# Mutations in a nanobody directed at a halobacterial biotin/lipoyl attachment domain

The target was a biotin/lipoyl attachment domain-containing protein from Halobacteria.

Target sequence: MAGNDHLEINTADVWPEDTDENEGVVSNWFTSEGSQVEEGDTLCEIQVEKVSVDVPAPAAGTVHEIVCAEDDEFERGDILAVLEAA

Starting nanobody, numbered sequentially along the chain: QVQLVESGGGLVQPGGSLRLSCAASGFTLRRRILSWVRQAPGEGFEWVSSIFPSGSTLDGDSAKGRFTTSRDDAKNTLYLQMSNLQPEDTGVYYCATGASFYLFSGGASWGQGTQVTVSS

The predicted pose of the binder on its target:
Amino acid sequence: MAGNDHLEINTADVWPEDTDENEGVVSNWFTSEGSQVEEGDTLCEIQVEKVSVDVPAPAAGTVHEIVCAEDDEFERGDILAVLEAA
Amino acid sequence: QVQLVESGGGLVQPGGSLRLSCAASGFTLRRRILSWVRQAPGEGFEWVSSIFPSGSTLDGDSAKGRFTTSRDDAKNTLYLQMSNLQPEDTGVYYCATGASFYLFSGGASWGQGTQVTVSS
């Protein structure tokens, strides 16, 4: 049968409203690949211009892979990670 | 503008092989989960496989042992190499953003599809 759902952790879902900036950078990761997380756990912190944004897990699950590592730059709409939902 | 365009479909005999391509524009494939999905005549959609940003894959039952999903990041193109094709593999093959079950909850972008026909 079908496998587990995999969710994209998309920067567009957490983008700050007060900026015209289209680029950001990962400040810190607080989880690693293979880590179990609960819904709402902070996965990482990103910086968009002068705004710092904590990125929460949208569901309980396992961090399947990290796409943007610490200090990686990204554009709005890029994914930061893939979560395998429980 | 975000677009996915499938190609490479055609008519093959049972046991034959085809390589499907999915060219993406408006976004970088490497930064997304991509999937192949198919629809046989008169049936619903069937997930075939997914490829993750890392390059690892997750295959559906229909793909295991016969189909290989890959990606060429330089060409921003997703591939499905199909072998040992059988009549039940006949259908329209689509590429889409998203993983296995997520494809059907909305939010996915889909191509227009490419027809694969397997018959004697």

None of these binders was made or assayed, and all structures and binding effects were computed predictions.

Step 1. The model suggested that mutating binder phenylalanine 52 to lysine left affinity far lower than in the starting design, the first template. In CDR2, Phe52 had rested against target His6, His64 and Val82, whereas the variant could not be placed reliably. This partly nonpolar patch probably accommodated a charged amine poorly. The template was kept.

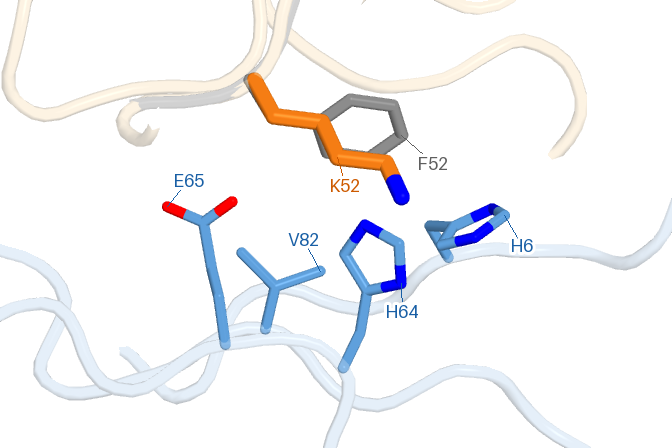
Phenylalanine 52 to lysine, overlaid on the template pose near target His6, His64 and Val82, with the old side chain gray, the new one orange and target residues blue. These views use one predicted model apiece and draw its polar contacts as dashes; the text counts only contacts that most of the models share.

Step 2. In the modeled complex, isoleucine 33 to arginine with proline 53 to histidine greatly loosened binding, and both were dropped. Ile33 in CDR1 had lain against target His6, Glu8 and Val82, with a backbone hydrogen bond to Glu8, while Pro53 in CDR2 had met target Glu65 and Val67. No dependable pose emerged, perhaps because larger, polar residues fitted badly beside the target's valines.

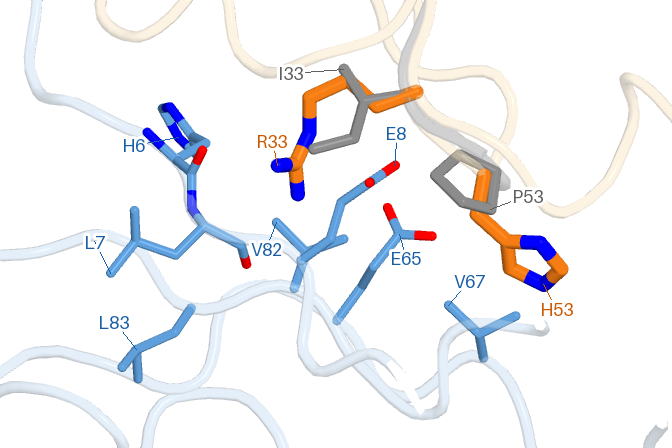
Isoleucine 33 to arginine and proline 53 to histidine, overlaid on the template pose near target Glu8, Glu65, Val67 and Val82.

Step 3. Introducing proline 53 to lysine and serine 100 to tyrosine brought a steep decline in predicted binding, so the template stood. The variant had no trustworthy placement. Ser100 in CDR3 had only grazed target Asp5, making the proline, packed against target Glu65 and Val67, the likelier loss, although the two effects were not separated.

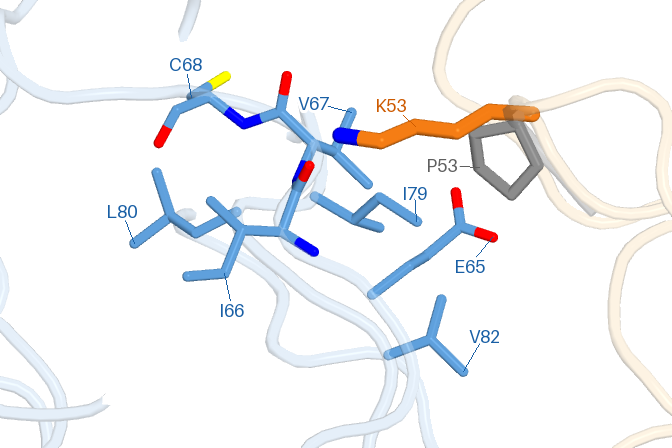
Proline 53 to lysine, overlaid on the template pose near target Glu65, Val67 and Ile79.

Step 4. Phenylalanine 52 to tyrosine with phenylalanine 101 to tyrosine was a large predicted loss for binding and was discarded. Phe52 had covered target His6, His64 and Val82, and Phe101 in CDR3 had lain along target Ala2, Gly3 and Asp5. The variant's pose was uncertain. Burying a hydroxyl without a partner is costly, which may have mattered at either site.

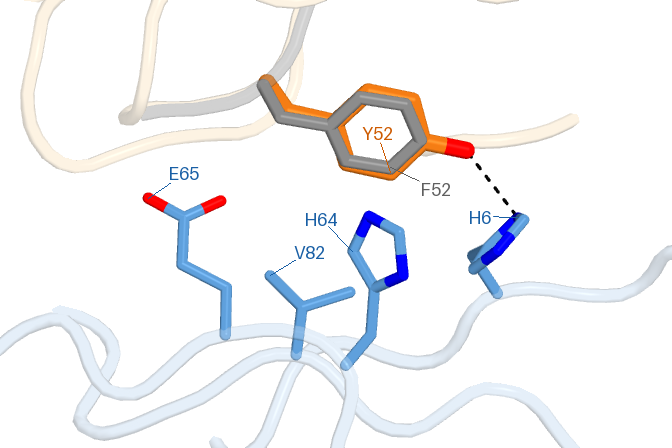
Phenylalanine 52 to tyrosine beside target His6, His64, Glu65 and Val82.

Step 5. The model suggested that arginine 31 to lysine with phenylalanine 52 to leucine left affinity higher than before, and this design became the template. In CDR1, Lys31 preserved the packing and salt bridge with target Asp78 and added a hydrogen bond between its backbone and that of target Ile79. The smaller Leu52 only brushed the patch that phenylalanine had covered, but binder Leu58 now reached target His6. Neither mutation could be credited alone.

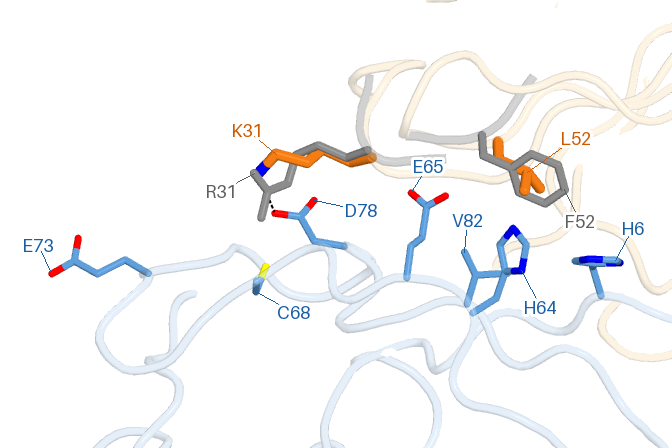
Arginine 31 to lysine and phenylalanine 52 to leucine, with target His6, His64, Asp78 and Val82.

Step 6. The modeled complex indicated that leucine 52 to methionine with glycine 98 to proline loosened binding, and neither was kept. Light contacts became firmer, with Met52 against target His6, His64 and Val82, and Pro98 in CDR3 against target Glu8. However, the binder shifted and its Lys31 lost the backbone bond to target Ile79, which may have outweighed the added packing.

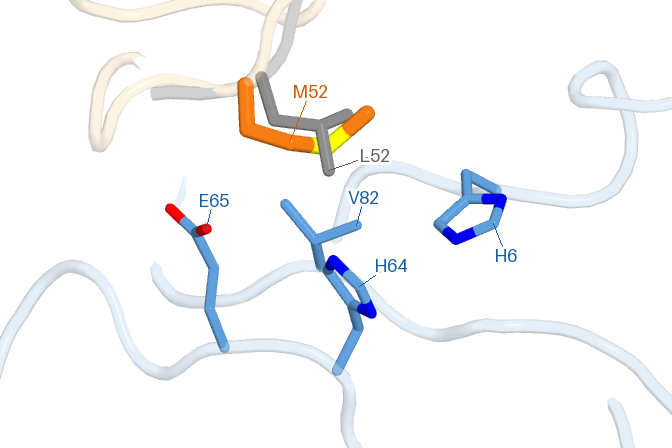
Leucine 52 to methionine beside target His6, His64 and Val82.

Step 7. Introducing lysine 31 to arginine and arginine 32 to asparagine produced a sharp decline in predicted binding, leaving the template unchanged. These CDR1 residues had formed salt bridges with target Asp78 and Glu8, respectively, and the variant found no convincing pose. Since arginine had served at position 31 originally, the lost charge at position 32 was the more plausible cause.

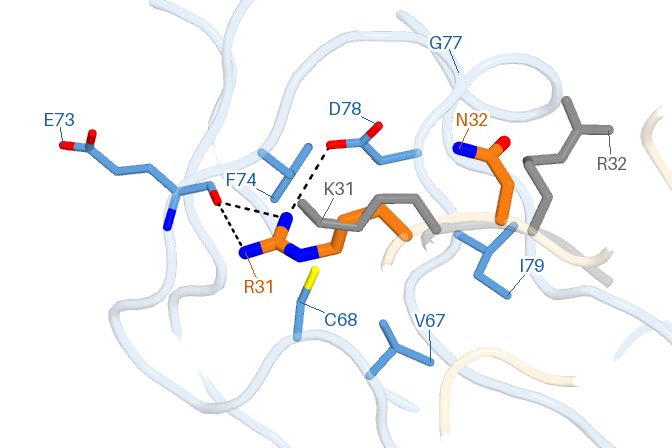
Lysine 31 to arginine and arginine 32 to asparagine near target Glu73, Gly77, Asp78 and Ile79.

Step 8. Leucine 52 to phenylalanine with proline 53 to leucine was a heavy loss for computed binding and was rejected. Leu52 had made only glancing contacts, while Pro53 had nestled against target Val67, Ile79 and Val82. The variant could not be positioned with confidence. Phe52 had been accommodated in the starting design, so suspicion fell on removing the compact, rigid proline.

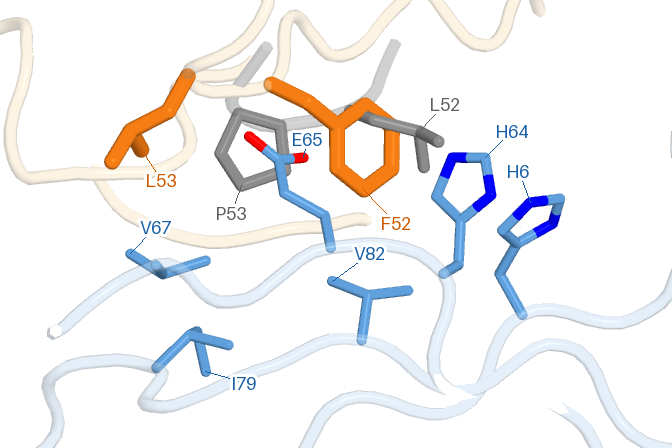
Leucine 52 to phenylalanine and proline 53 to leucine, with target His6, Val67, Ile79 and Val82.

Step 9. According to the model, serine 100 to arginine left affinity higher than before, and it entered the template. Neither residue held a steady contact with the target, although neighboring binder Ala99 gained packing against target His6. The contacts explained little, but an added positive charge may have been attracted to this acidic target from a distance.

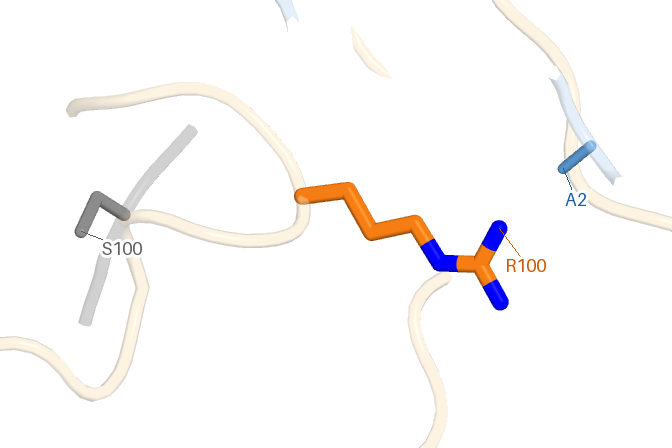
Serine 100 to arginine near target Ala2, with the earlier binder overlaid on the new pose.

Step 10. In the modeled complex, isoleucine 33 to valine greatly loosened binding, so isoleucine stayed. Valine kept the backbone hydrogen bond and packing with target Glu8 but no longer reached His6 or Val82, and binder Pro53 lost its packing on target Glu65. New contacts from CDR3 to target Gly3 and Asp5 did not compensate. Isoleucine's extra carbon apparently filled an important space against the target's strands.

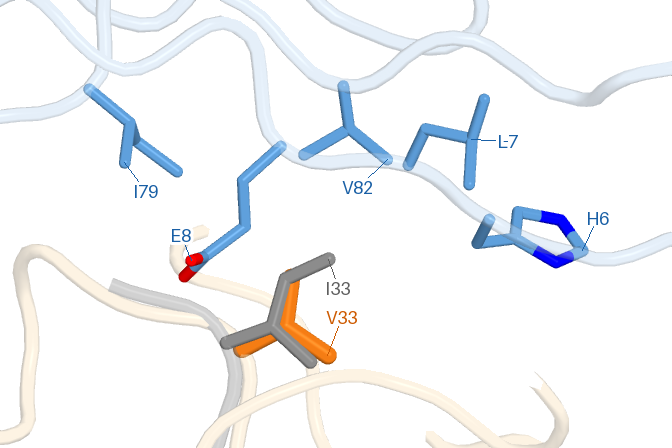
Isoleucine 33 to valine beside target His6, Glu8 and Val82.

Step 11. Introducing leucine 58 to alanine and alanine 99 to leucine gave a large decline in predicted binding, and both were abandoned. Leu58 in CDR2 and Ala99 in CDR3 had each pressed against target His6, which their replacements only skimmed. The binder moved, bringing its Trp47 onto target Gly3 and Asn4 and its Leu52 onto target His6. Redistributing bulk around the histidine seemed to unsettle the fit.

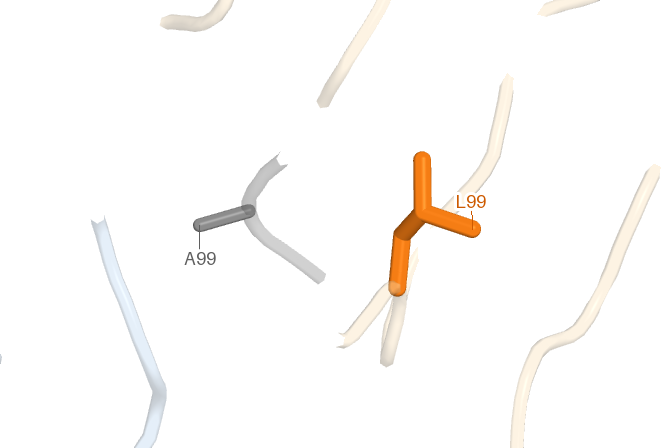
Alanine 99 to leucine, with the earlier binder overlaid on the new pose.

Step 12. Leucine 58 to tyrosine was a predicted loss for binding and was not retained. Tyrosine lay against target His6 as leucine had, and binder Leu52 also gained contact with that histidine. The contacts did not account for the decline.

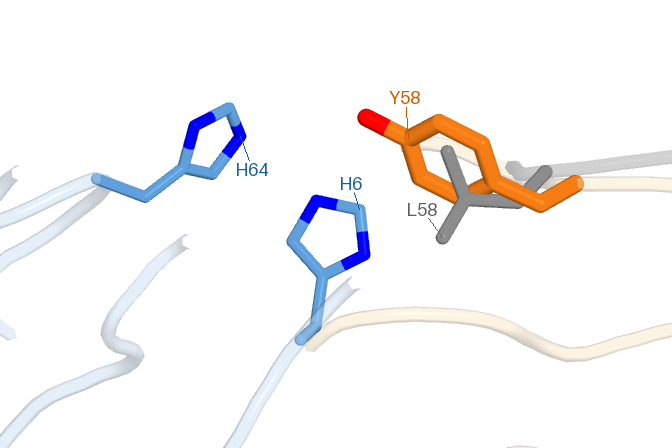
Leucine 58 to tyrosine beside target His6 and His64.

Step 13. The model suggested that leucine 58 to threonine with alanine 99 to threonine left affinity far lower, so the template stood. Thr99 kept contact with target His6 and hydrogen-bonded to its backbone, but Thr58 scarcely reached it. In the shifted pose, binder Arg32 and Ile33 lost packing on target Glu8 and His6, respectively. These losses presumably outweighed the gains, which included bonds from CDR1 to the backbone of target Glu73 and Gly77.

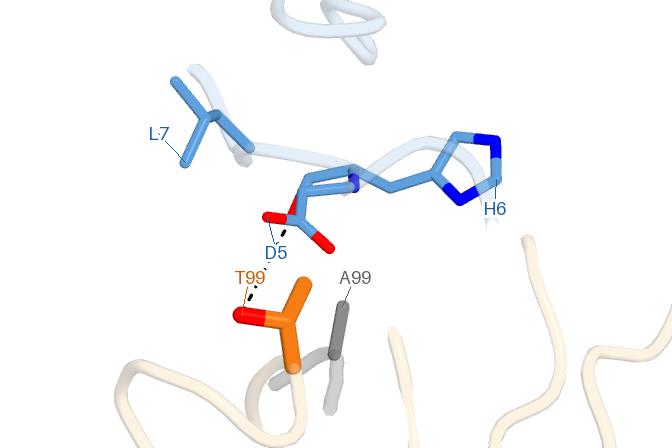
Alanine 99 to threonine beside target Asp5, His6 and Leu7.

Step 14. The modeled complex indicated that alanine 99 to serine with glycine 107 to asparagine tightened binding, and both CDR3 mutations were carried forward. Where alanine had touched target His6, Ser99 hydrogen-bonded to target Glu8 through its backbone and side chain. Asn107 met target Ala12 and hydrogen-bonded to Asp13, whereas glycine had made no lasting contact. As the pose shifted, binder Lys31 and Arg32 gave up their respective salt bridges to target Asp78 and Glu8 and bonded to the backbone of target Glu73 and Gly77, with Arg32 now pairing with Asp78. Small hydrogen-bond donors plausibly suited the acidic surface, although neither mutation was tried alone.

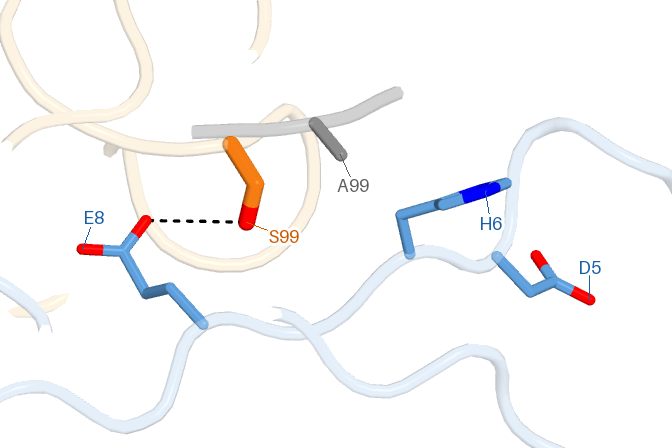
Alanine 99 to serine beside target Asp5, His6 and Glu8.

Step 15. Introducing isoleucine 33 to valine and leucine 58 to tyrosine led to a decline in predicted binding, and the pair was dropped. Val33 retained target Glu8 but lost Ile79 and Val82, while Tyr58 stayed against target His6 and added hydrogen bonds to it and His64. Each mutation had been unfavorable alone, and the new bonds apparently could not replace nonpolar packing.

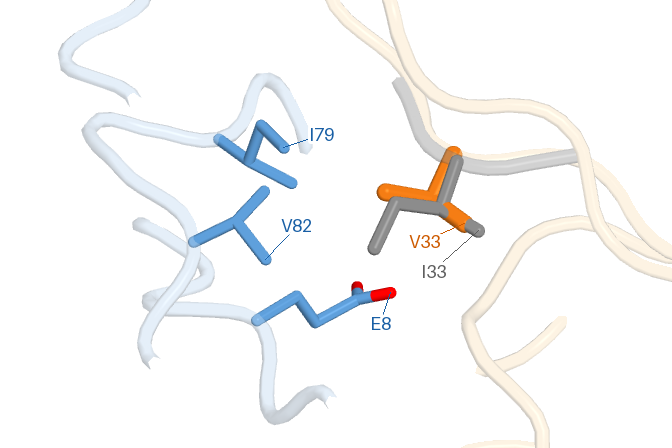
Isoleucine 33 to valine beside target Glu8, Ile79 and Val82.

Step 16. Phenylalanine 101 to leucine was roughly binding-neutral in the prediction, and the template kept phenylalanine. Both side chains rested on target Asp5 and Leu7, suggesting that this site accepted nonpolar bulk without requiring an aromatic ring.

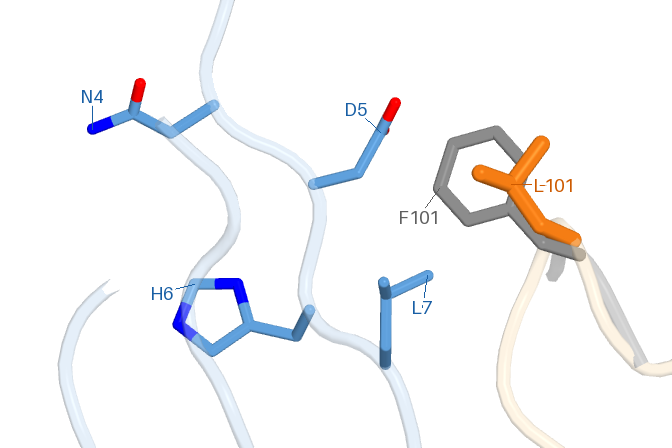
Phenylalanine 101 to leucine beside target Asp5 and Leu7.

Step 17. The model suggested that proline 53 to leucine with phenylalanine 101 to serine left affinity much lower, and neither was adopted. Pro53 had fitted against target Glu65, Val67 and Ile79, and Phe101 against target Asp5 and Leu7. No reliable complex was obtained. Losing either the proline's shape or the nonpolar bulk at position 101 could have been responsible.

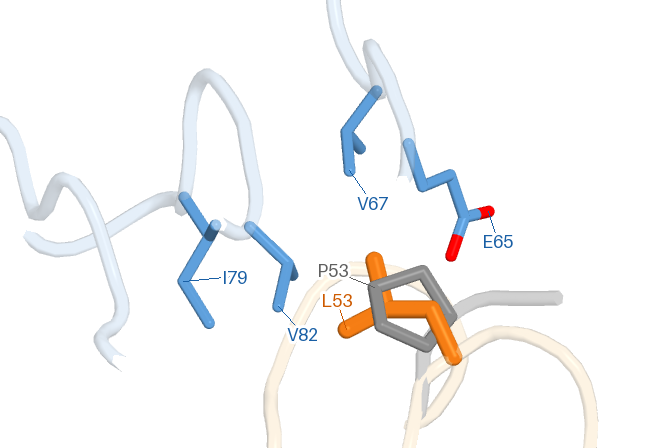
Proline 53 to leucine beside target Glu65, Val67 and Ile79.

Step 18. In the modeled complex, arginine 32 to glycine with serine 99 to leucine severely loosened binding, so the template was retained. Glycine forfeited the salt bridge to target Asp78 and the bond to Gly77, merely grazing Ile79. Leu99 lay along target His6, Leu7 and Glu8 without serine's hydrogen bonds. Binder Lys31 and Ile33 also lost contacts, suggesting a wider disturbance of CDR1.

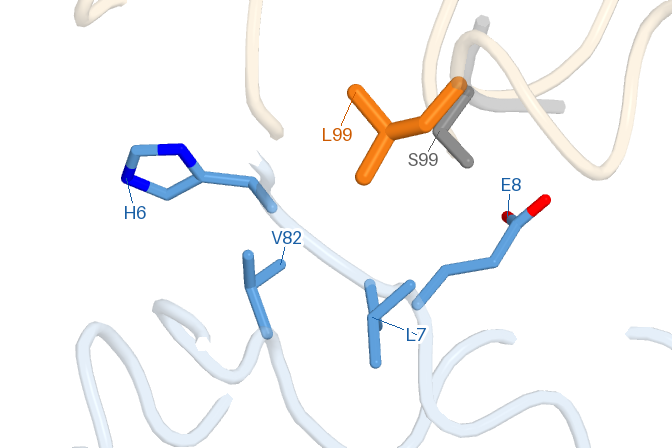
Serine 99 to leucine beside target His6, Leu7 and Glu8.

Step 19. Introducing arginine 32 to glutamine and serine 99 to tyrosine brought a decline in predicted binding, and both were set aside. Gln32 hydrogen-bonded to target Gly77 and Asp78 but lacked the charge for a salt bridge. Tyr99 exchanged the bonds to target Glu8 for packing on His6, while binder Phe101 lost its packing on target Asp5 and binder Tyr102 its bond to target Asn10. Glutamine's polar contacts may have made this loss milder than the preceding one.

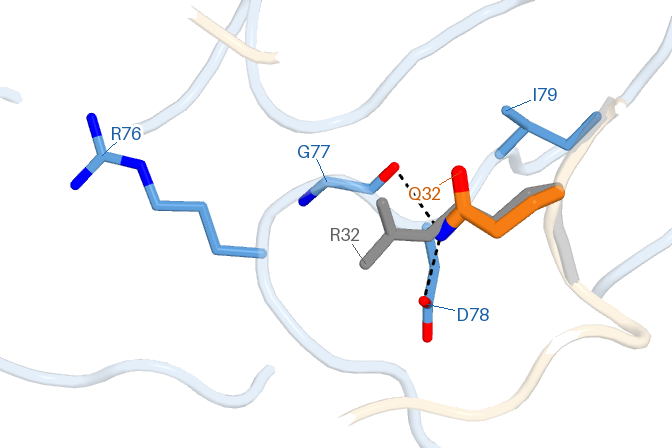
Arginine 32 to glutamine beside target Gly77 and Asp78.

The best design overall came from step 14 and was predicted to bind far better than the starting nanobody, with a confidently modeled interface. It carried arginine 31 to lysine, phenylalanine 52 to leucine, alanine 99 to serine, serine 100 to arginine and glycine 107 to asparagine.

Final sequence: QVQLVESGGGLVQPGGSLRLSCAASGFTLRKRILSWVRQAPGEGFEWVSSILPSGSTLDGDSAKGRFTTSRDDAKNTLYLQMSNLQPEDTGVYYCATGSRFYLFSGNASWGQGTQVTVSS

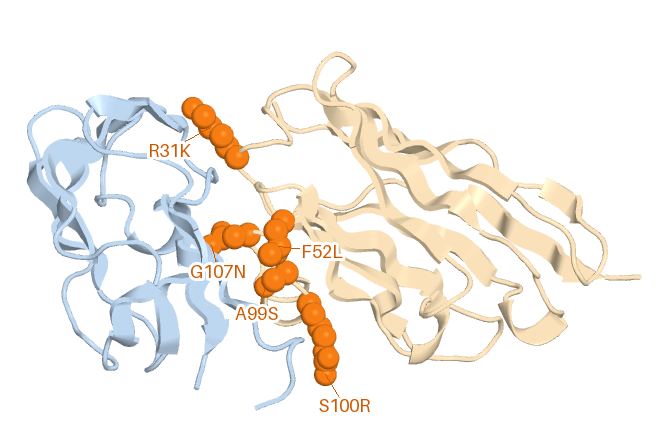
The final complex, with the target pale blue, the binder pale orange and side chains that differ from the start as orange spheres.

The predictions favored a binder with closely fitted nonpolar residues bordered by positive charges and hydrogen-bond donors. Binder Ile33 and Pro53 covered the surface around target Val67, Ile79 and Val82, and binder Leu58 met target His6, with leucine also accommodated at position 52. In CDR1, the basic Lys31 and Arg32 engaged target Asp78 and the nearby backbone. Polar binder residues served the other acidic sites, with Ser54 at target Glu65, Ser99 at Glu8, and Tyr102 and Asn107 at Asp13, although positions 54 and 102 were never varied. Arginine was preferred to serine at position 100 despite lacking a steady contact, and position 101 accepted phenylalanine or leucine.

Single mutations argued against shortening Ile33, placing lysine at position 52 or placing tyrosine at position 58. Less directly, paired mutations argued against replacing Pro53, removing the charge at position 32, shrinking Leu58 or putting a bulky residue at position 99. New contacts alone did not ensure better predicted binding, particularly when they came at the expense of the packing around Ile33.